# Editing a minibinder against a bacterial 2OG-Fe(II) oxygenase

How can a small protein grip a surface that is both aromatic and positively charged? This site on a bacterial 2OG-Fe(II) oxygenase mixes tyrosine, phenylalanine and tryptophan rings with arginines and exposed loop backbone, so a binder must reconcile shape, charge and hydrogen bonding. All structures and binding effects here come from computation, with nothing measured.

Target sequence: MLEEIARLPLAAAKYKQYTARRRIAYFGFGYDFTANRLGAAPPAPAFLGPLRDKVAAWMSLAPAALEQALVTEYRPGTPLGWHRDAPDFGRVAGVSLGGWARMRLRRYPRGKNTPIVLELAPRSAYQMQGAARWQWQHSIPATRELRYSITFRTLLRQD

Starting binder, 63 residues: MILKFEKEFNAGKQKIILVIEDMGDKYELNVYYNGINVDYYEFKDKEKFEKKALILLIKLLSQ

Co-folded model of the target and the binder:
């Protein structure tokens, strides 16, 4: 799997004079941050299929419900600051590959509390839902080793 | 202590936000473009934090 991930067209996102240090590729759906909406993306490569199927079963979802995949590369020294995933997505699951990472979680904008820390071992997975998805922010401090994440998301459907 | 600086573009359709935070045990800087985290720094040293915060603020105001 890591060999196939390394061949993906991973690129650093650029926003005016800012270039994010992480490199990414979207599959299924991307997010157009200038327009603040979902955008087109290529279909996920075949090698992600088995992993998506396992994650979907773990989430009690049909594989087709995981409509987006995001592959992210964290070279040594690469962080991701505090954020929430875009509101266009519903449920989120992440798979960690390569080096170890820490995910920090905090309530925001509520007052100061020590962040909760989740250790992300190689070949581990997490789900994010409920308060953690909608009310909390998360971040990844700079890693010491090359790390990849593969994030699968459902789309949030209108009622 | 949290300070936020915001600059809007394209009739408010595009927005950059700089968030400067003193966390007590460390100092953190976050830059967002339309809600996307596009830059992040953390420091234990207050002087390095203040220098970087000034650089980022000047960069924001220069947009």
């Amino acid at each position: 799997m890591l060999e196939e991930i390394a061949r993906l067209p991973l690129a650093a996102a650029k926003y005016k004079q800012y270039t994010a240090r992480r490199r990414i590729a979207y599959f299924g759906f991307g997010y157009d941050f200038t327009a603040n909406r979902l955008g087109a993306a290529p279909p996920a490569p075949a090698f992600l299929g088995p992993l998506r199927d396992k994650v979907a079963a773990w989430m009690s979802l049909a594989p087709a419900a995981l409509e987006q995949a995001l592959v992210t590369e964290y070279r040594p020294g690469t962080p991701l600051g505090w954020h929430r995933d875009a509101p266009d997505f519903g449920r989120v699951a992440g798979v960690s590959l390569g080096g170890w990472a820490r995910m920090r979680l905090r309530r925001y904008p509520r007052g100061k509390n020590t962040p909760i820390v989740l250790e992300l071992a190689p070949r581990s997975a997490y789900q994010m839902q409920g308060a953690a998805r909608w009310q909390w922010q998360h971040s990844i401090p700079a890693t010491r080793e090359l790390r990849y994440s593969i994030t699968f998301r459902t789309l949030l459907r209108q009622d | 202590m949290i300070l936020k600086f915001e600059k809007e573009f394209n009739a408010g359709k595009q927005k950059i936000i700089l968030v400067i935070e003193d966390m007590g045990d460390k100092y953190e800087l976050n830059v967002y473009y339309n809600g996307i985290n596009v830059d992040y720094y953390e420091f234990k040293d207050k002087e390095k934090f203040e220098k970087k915060a000034l650089i980022l603020l000047i960069k924001l105001l220069s947009q």

## Variant 1

Q: How does the Y32F, Y33D variant fare against the starting design?

A: It is predicted to fare far worse, with no reliable pose. Binder Y32 originally rests against target W82 and hydrogen-bonds to its backbone, while binder Y33 lies against target Y15 and K16. Losing the first tyrosine's hydroxyl could be costly, as could swapping the second's ring for a small, charged group.

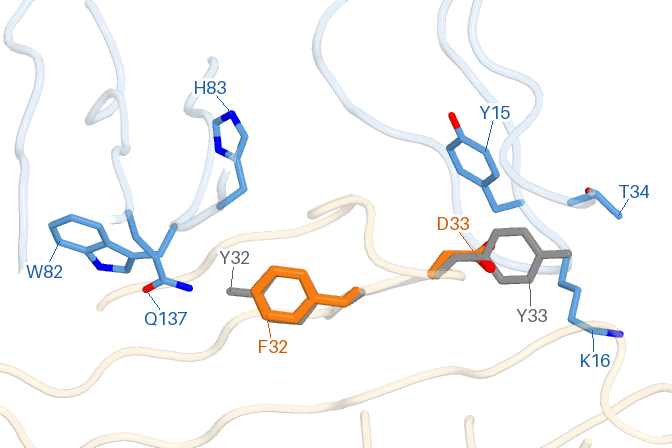
Y32F and Y33D overlaid on the earlier pose near target Y15, K16 and W82, with old side chains gray, new ones orange and target residues blue. In every panel, a dashed line is a polar contact in that particular model; some don't hold up in repeat predictions, and the text doesn't count them.

## Variant 2

Q: Do E28R and Y40I compromise binding?

A: Yes, severely in the prediction, and the pose becomes uncertain. Binder E28 and Y40 both engage target R104, by a salt bridge and a hydrogen bond respectively. Arginine brings a like charge to that spot, and isoleucine has no hydroxyl, so either edit could be responsible.

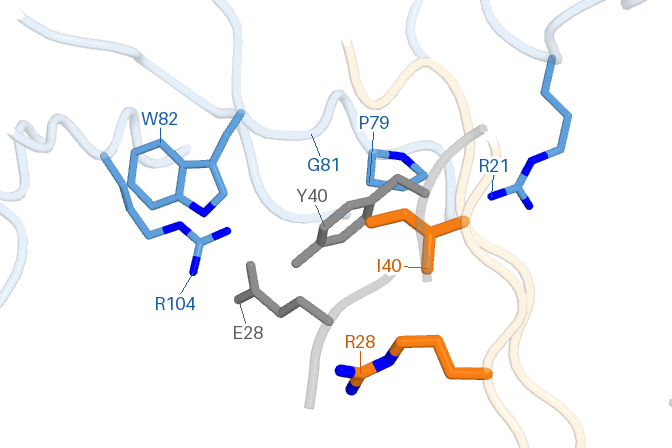
E28R and Y40I with target R21, P79, G81, W82 and R104.

## Variant 3

Q: Could Q14M and K59L give the binder a tighter hold?

A: No, the predicted hold is looser. On the binder's helix, L59 still touches target Q17 and Y18 but lacks the lysine's hydrogen bond to the Q17 backbone. Binder position 14 only grazes the target before and after, making the lost bond the likelier cause.

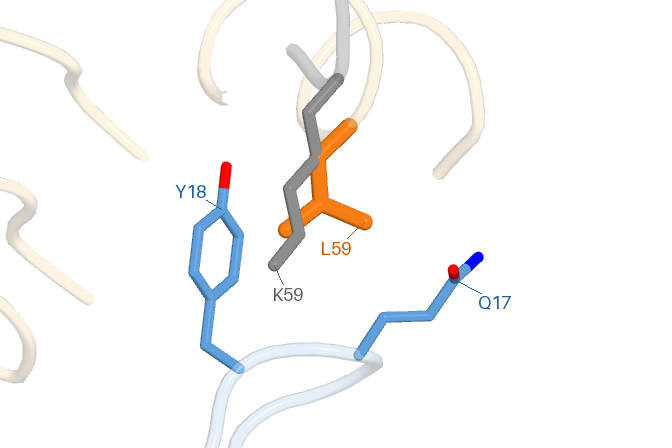
K59L with target Q17 and Y18.

## Variant 4

Q: Should I expect Y32V and L60F to boost binding?

A: No, expect a decline, with no dependable pose. Valine removes both the ring and the hydroxyl that binder Y32 offers target W82. Like Y32F, this suggests the hydroxyl matters, though the added bulk at binder position 60, which previously just brushes target Y18, may contribute.

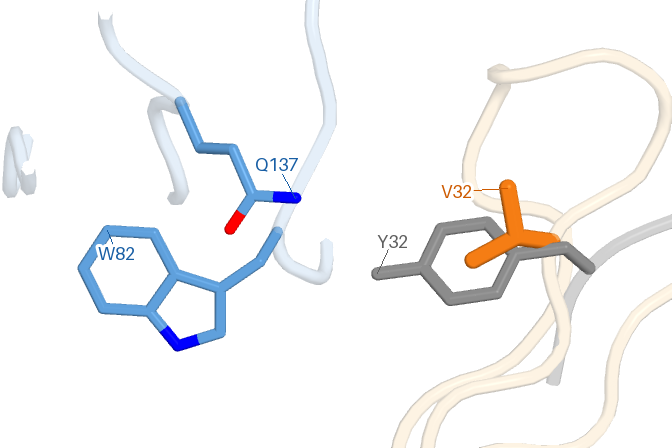
Y32V with target W82 and Q137.

## Variant 5

Q: What verdict would you give E21N and L56K?

A: Very unfavourable; predicted binding falls sharply and the binder's placement is unclear. E21, on the binder's second strand, loses the charge it uses to pair with target R106. Binder L56 has no lasting target contact, but a lysine there might unsettle the helix.

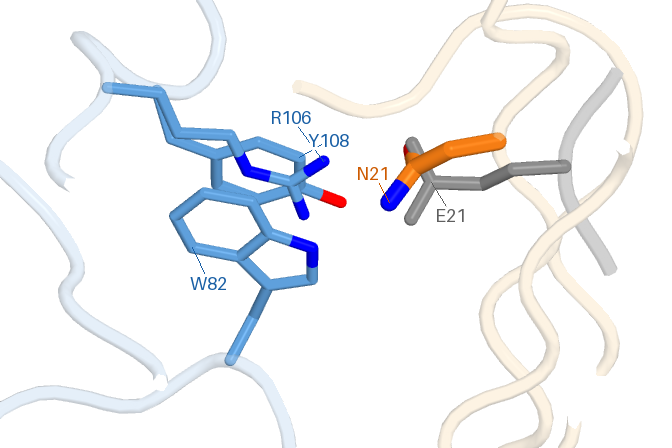
E21N overlaid on the earlier pose near target W82, R106 and Y108.

## Variant 6

Q: How does the E21H, Q63H variant compare with the best design so far, still the starting one?

A: It is computed to fare far worse, without a trustworthy pose. Mostly neutral histidine is probably a poor substitute in the salt bridge to target R106. At the binder's tip, Q63H also replaces a side chain that touches and hydrogen-bonds to target Q17.

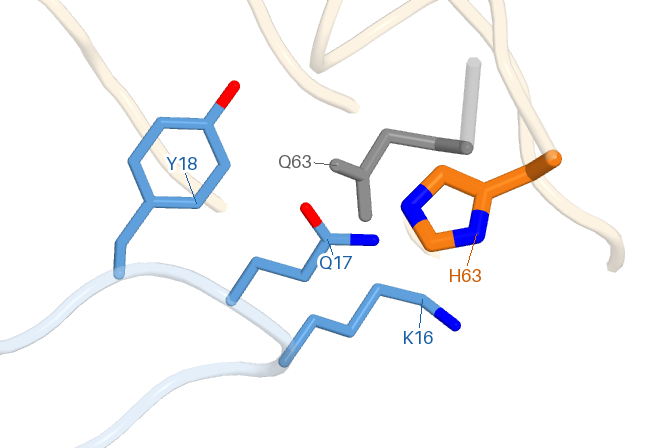
Q63H overlaid on the earlier pose near target K16, Q17 and Y18.

## Variant 7

Q: Is binding compromised by V31Y and Y40R?

A: Yes, predicted binding drops steeply and no convincing pose emerges. Binder V31 sits against target Y18, where a tyrosine may be too large. Binder Y40 covers target P79 and G81 and bonds to R104, which could repel an incoming arginine.

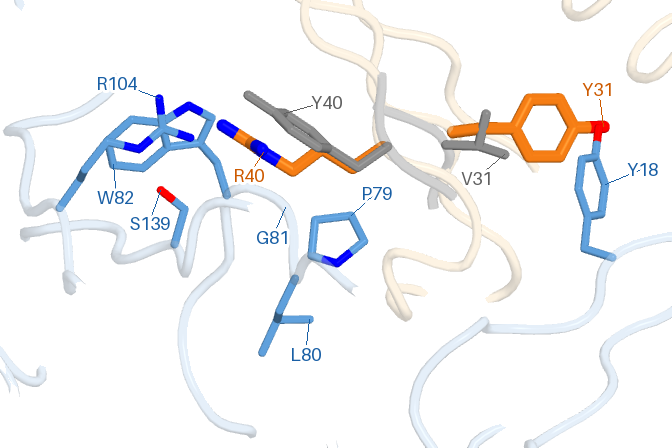
V31Y and Y40R overlaid on the earlier pose near target Y18, P79, G81 and R104.

## Variant 8

Q: Could K26R and N30D tighten the hold?

A: No, the modelled hold stays similar, and the edits are not kept. Binder loop position 26 remains positive beside target R104. Binder D30 hydrogen-bonds to the target W82 backbone, as the similarly shaped asparagine does.

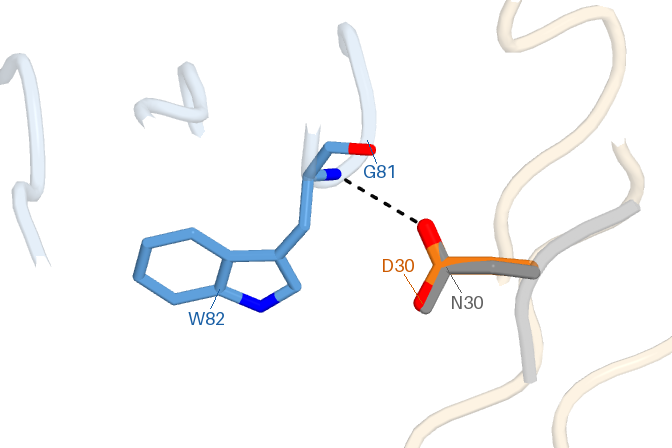
N30D with target G81 and W82.

## Variant 9

Q: Is a boost likely from E21D and N34D?

A: No, expect a large decline and a doubtful pose. Aspartate keeps the charge of binder E21 but may be too short to reach target R106. In a binder loop, N34 hydrogen-bonds to the backbone of target F33, and aspartate cannot take over if that requires a donor.

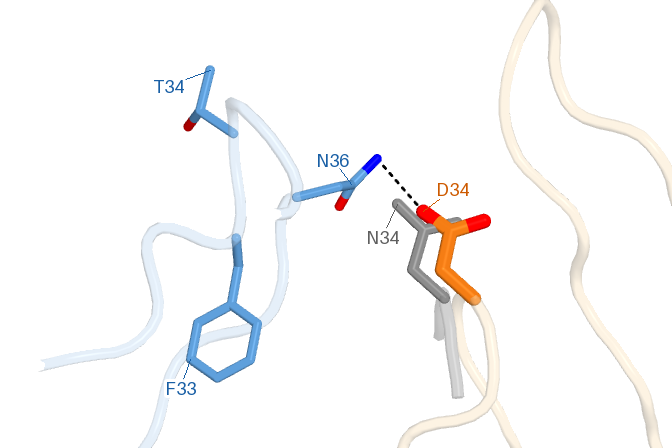
N34D with target F33, T34 and N36.

## Variant 10

Q: What is the verdict on N30K and Y33F?

A: Strongly unfavourable in the prediction, with the pose unresolved. Long, positive lysine may not fit where binder N30 meets the target W82 backbone, a spot that accepts aspartate. Y33F keeps the ring that faces target Y15 and K16, so it seems the milder edit, although this pair cannot establish that.

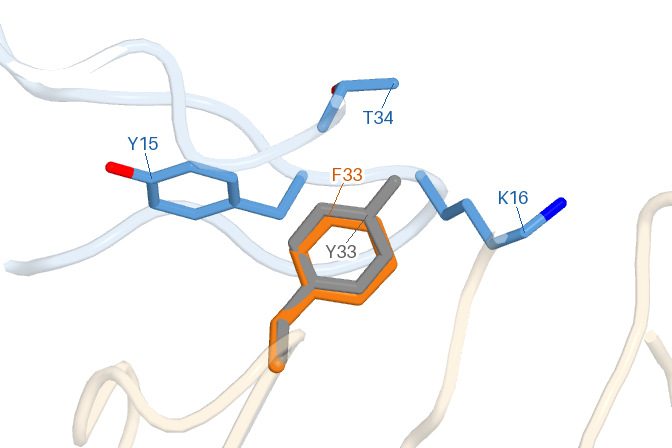
Y33F overlaid on the earlier pose near target Y15, K16 and T34.

## Variant 11

Q: How does the V38I, Q63T variant fare?

A: It is predicted to fare better and becomes the best design so far. On the binder's fourth strand, V38 touches target Y15 and Y18, whereas the larger I38 touches Y18 and A20. Binder T63 gives up the bond to target Q17 and rests against K16.

Binder Q14 and I16 also gain contact with target Y15, Q14 with a hydrogen bond. A snugger fit around these tyrosines may explain the gain, but neither edit can be credited alone.

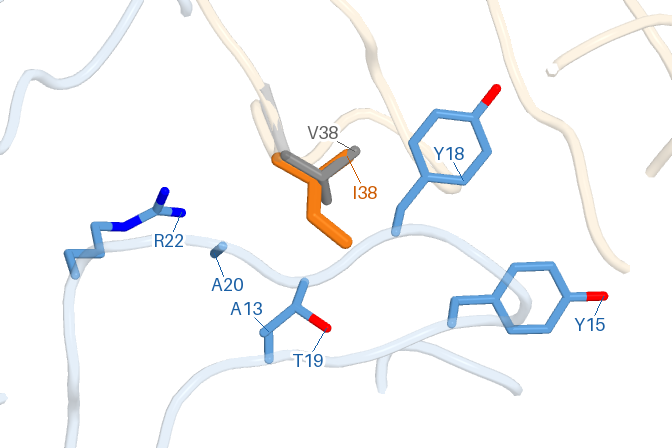
V38I with target Y15, Y18 and A20.

## Variant 12

Q: With V38I and Q63T in place, do E21A and I38M compromise binding?

A: Yes, the computed loss is large, and the pose is unreliable. Alanine cannot pair with target R106, and every replacement of binder E21 has accompanied a steep drop, always with a second edit. Flexible methionine may also fit against target Y18 and A20 less well than branched isoleucine.

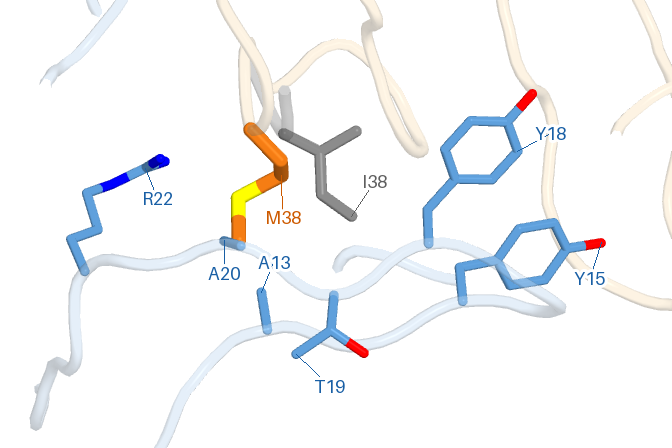
I38M overlaid on the earlier pose near target Y15, Y18 and A20.

## Variant 13

Q: Could Y33F and I36F give a tighter hold?

A: Yes, a tighter hold is predicted, and both edits join the best design so far. Binder I36 touches target Y31 and F33; the broader F36 keeps target F33 and trades Y31 for A13, R22 and I24, plausibly filling that space better.

At binder position 33, phenylalanine loses the hydrogen bond to target T34 but lies against target Y15, F33 and T34. The edits are not separated, though the tolerance of Y33F here points toward N30K as the problem in variant 10.

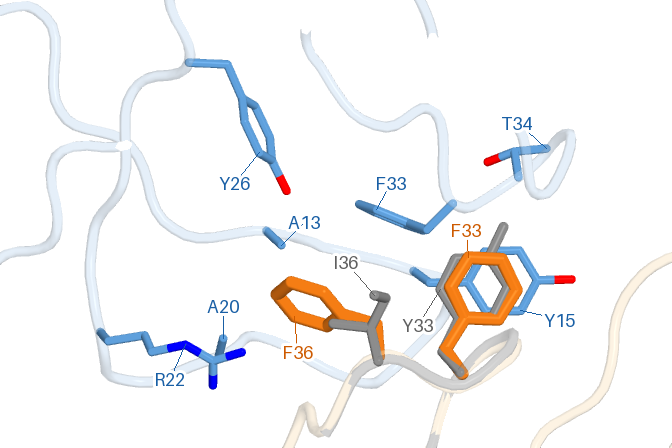
I36F and Y33F with target A13, Y15, R22, F33 and T34.

## Variant 14

Q: Should I expect F9L and I16V to boost binding further?

A: No, expect a steep decline. Binder L9 still touches target Y15 and K16, and binder V16 still touches target Y15 and Y18, while binder Q14 loses target T34. With the edited positions keeping their partners, one possible explanation is that smaller side chains cover the rings less fully.

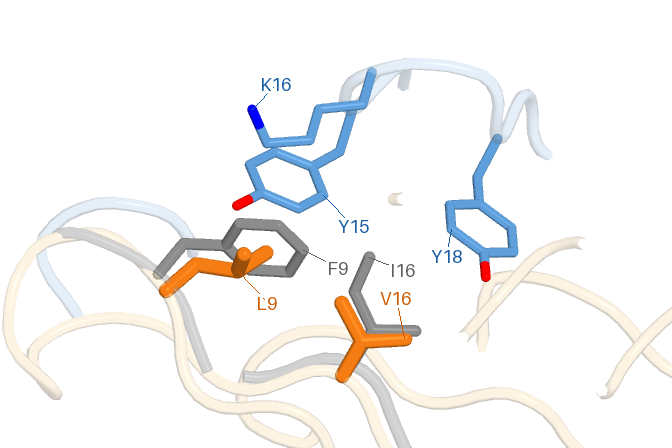
F9L and I16V with target Y15, K16 and Y18.

## Variant 15

Q: What verdict do F5Y and V19I earn?

A: Very unfavourable; modelled binding goes far down. Binder position 5 has no persistent target contact either way, and I19 merely comes to skim target Y108. The damage may be indirect: binder E28 loses its salt bridge, by now with target R106, while binder F36 and Q14 lose target I24 and T34 respectively.

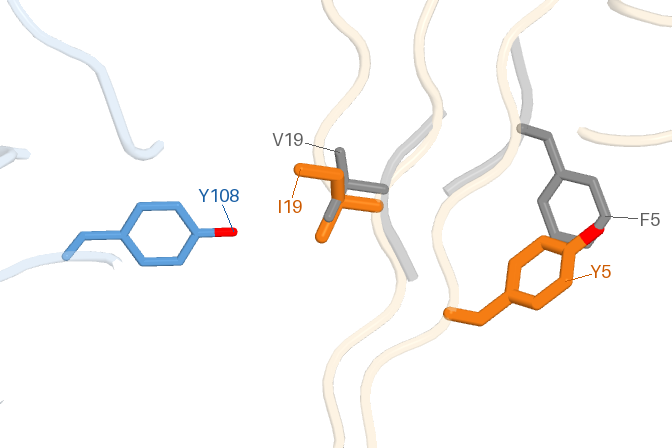
F5Y and V19I with target Y108.

## Variant 16

Q: How does the F9M, V31T variant compare with the best design so far?

A: It is predicted to fare far worse. Binder M9 keeps target Y15 but loses K16, and binder T31 brings a polar group to the contact with target Y18. Elsewhere, binder D39 loses its salt bridge to target R21, despite a new bond from binder N37 to the target G81 backbone. As with F9L, removing the ring may matter.

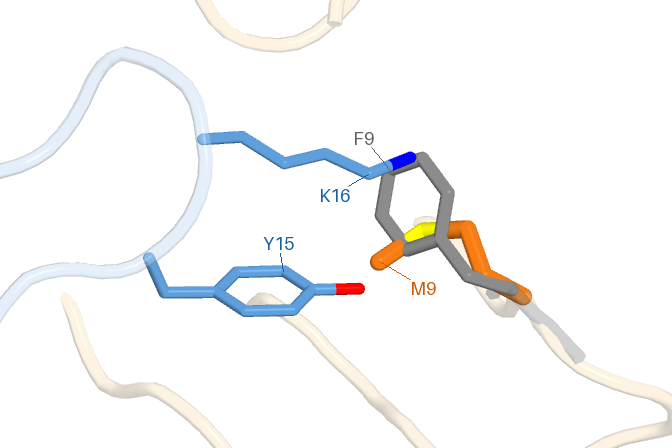
F9M with target Y15 and K16.

## What this target wants

The best design overall is variant 13, carrying Y33F, I36F, V38I and Q63T. It is predicted to bind far better than the start, with a confidently modelled interface.

Final sequence: MILKFEKEFNAGKQKIILVIEDMGDKYELNVYFNGFNIDYYEFKDKEKFEKKALILLIKLLST

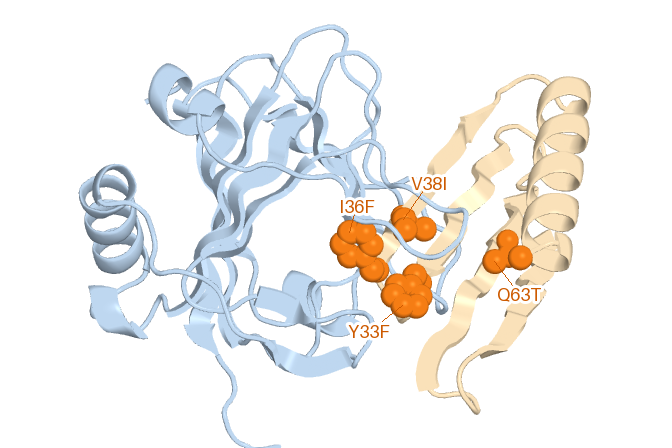
The final complex, with the target pale blue, the binder pale orange and the side chains that differ from the start as orange spheres.

Since every edit came paired, preferences at single positions are inferences. Around target Y15 and Y18, the predictions favor full nonpolar coverage: rings at binder positions 9 and 33, and branched side chains at 16, 31 and 38. They also favor binder F36 against target R22, I24 and F33, with binder K59 and T63 along the target's K16 to Y18 loop.

Facing the target's arginines, the favored design keeps acids: binder E21 and E28 for R106, D39 for R21 and E42 for R104, the last two never varied. Along the target's P79 to W82 loop, it keeps binder Y32, N37 and Y40, with asparagine or aspartate at 30. Binder N34 bonds to the target F33 backbone.

The predictions argue against introducing positive charge at binder positions 28, 30 or 40, shortening or neutralizing E21, removing the hydroxyls of Y32 and Y40, and trimming F9 or I16. Even conservative edits away from the main contacts can carry a large predicted cost.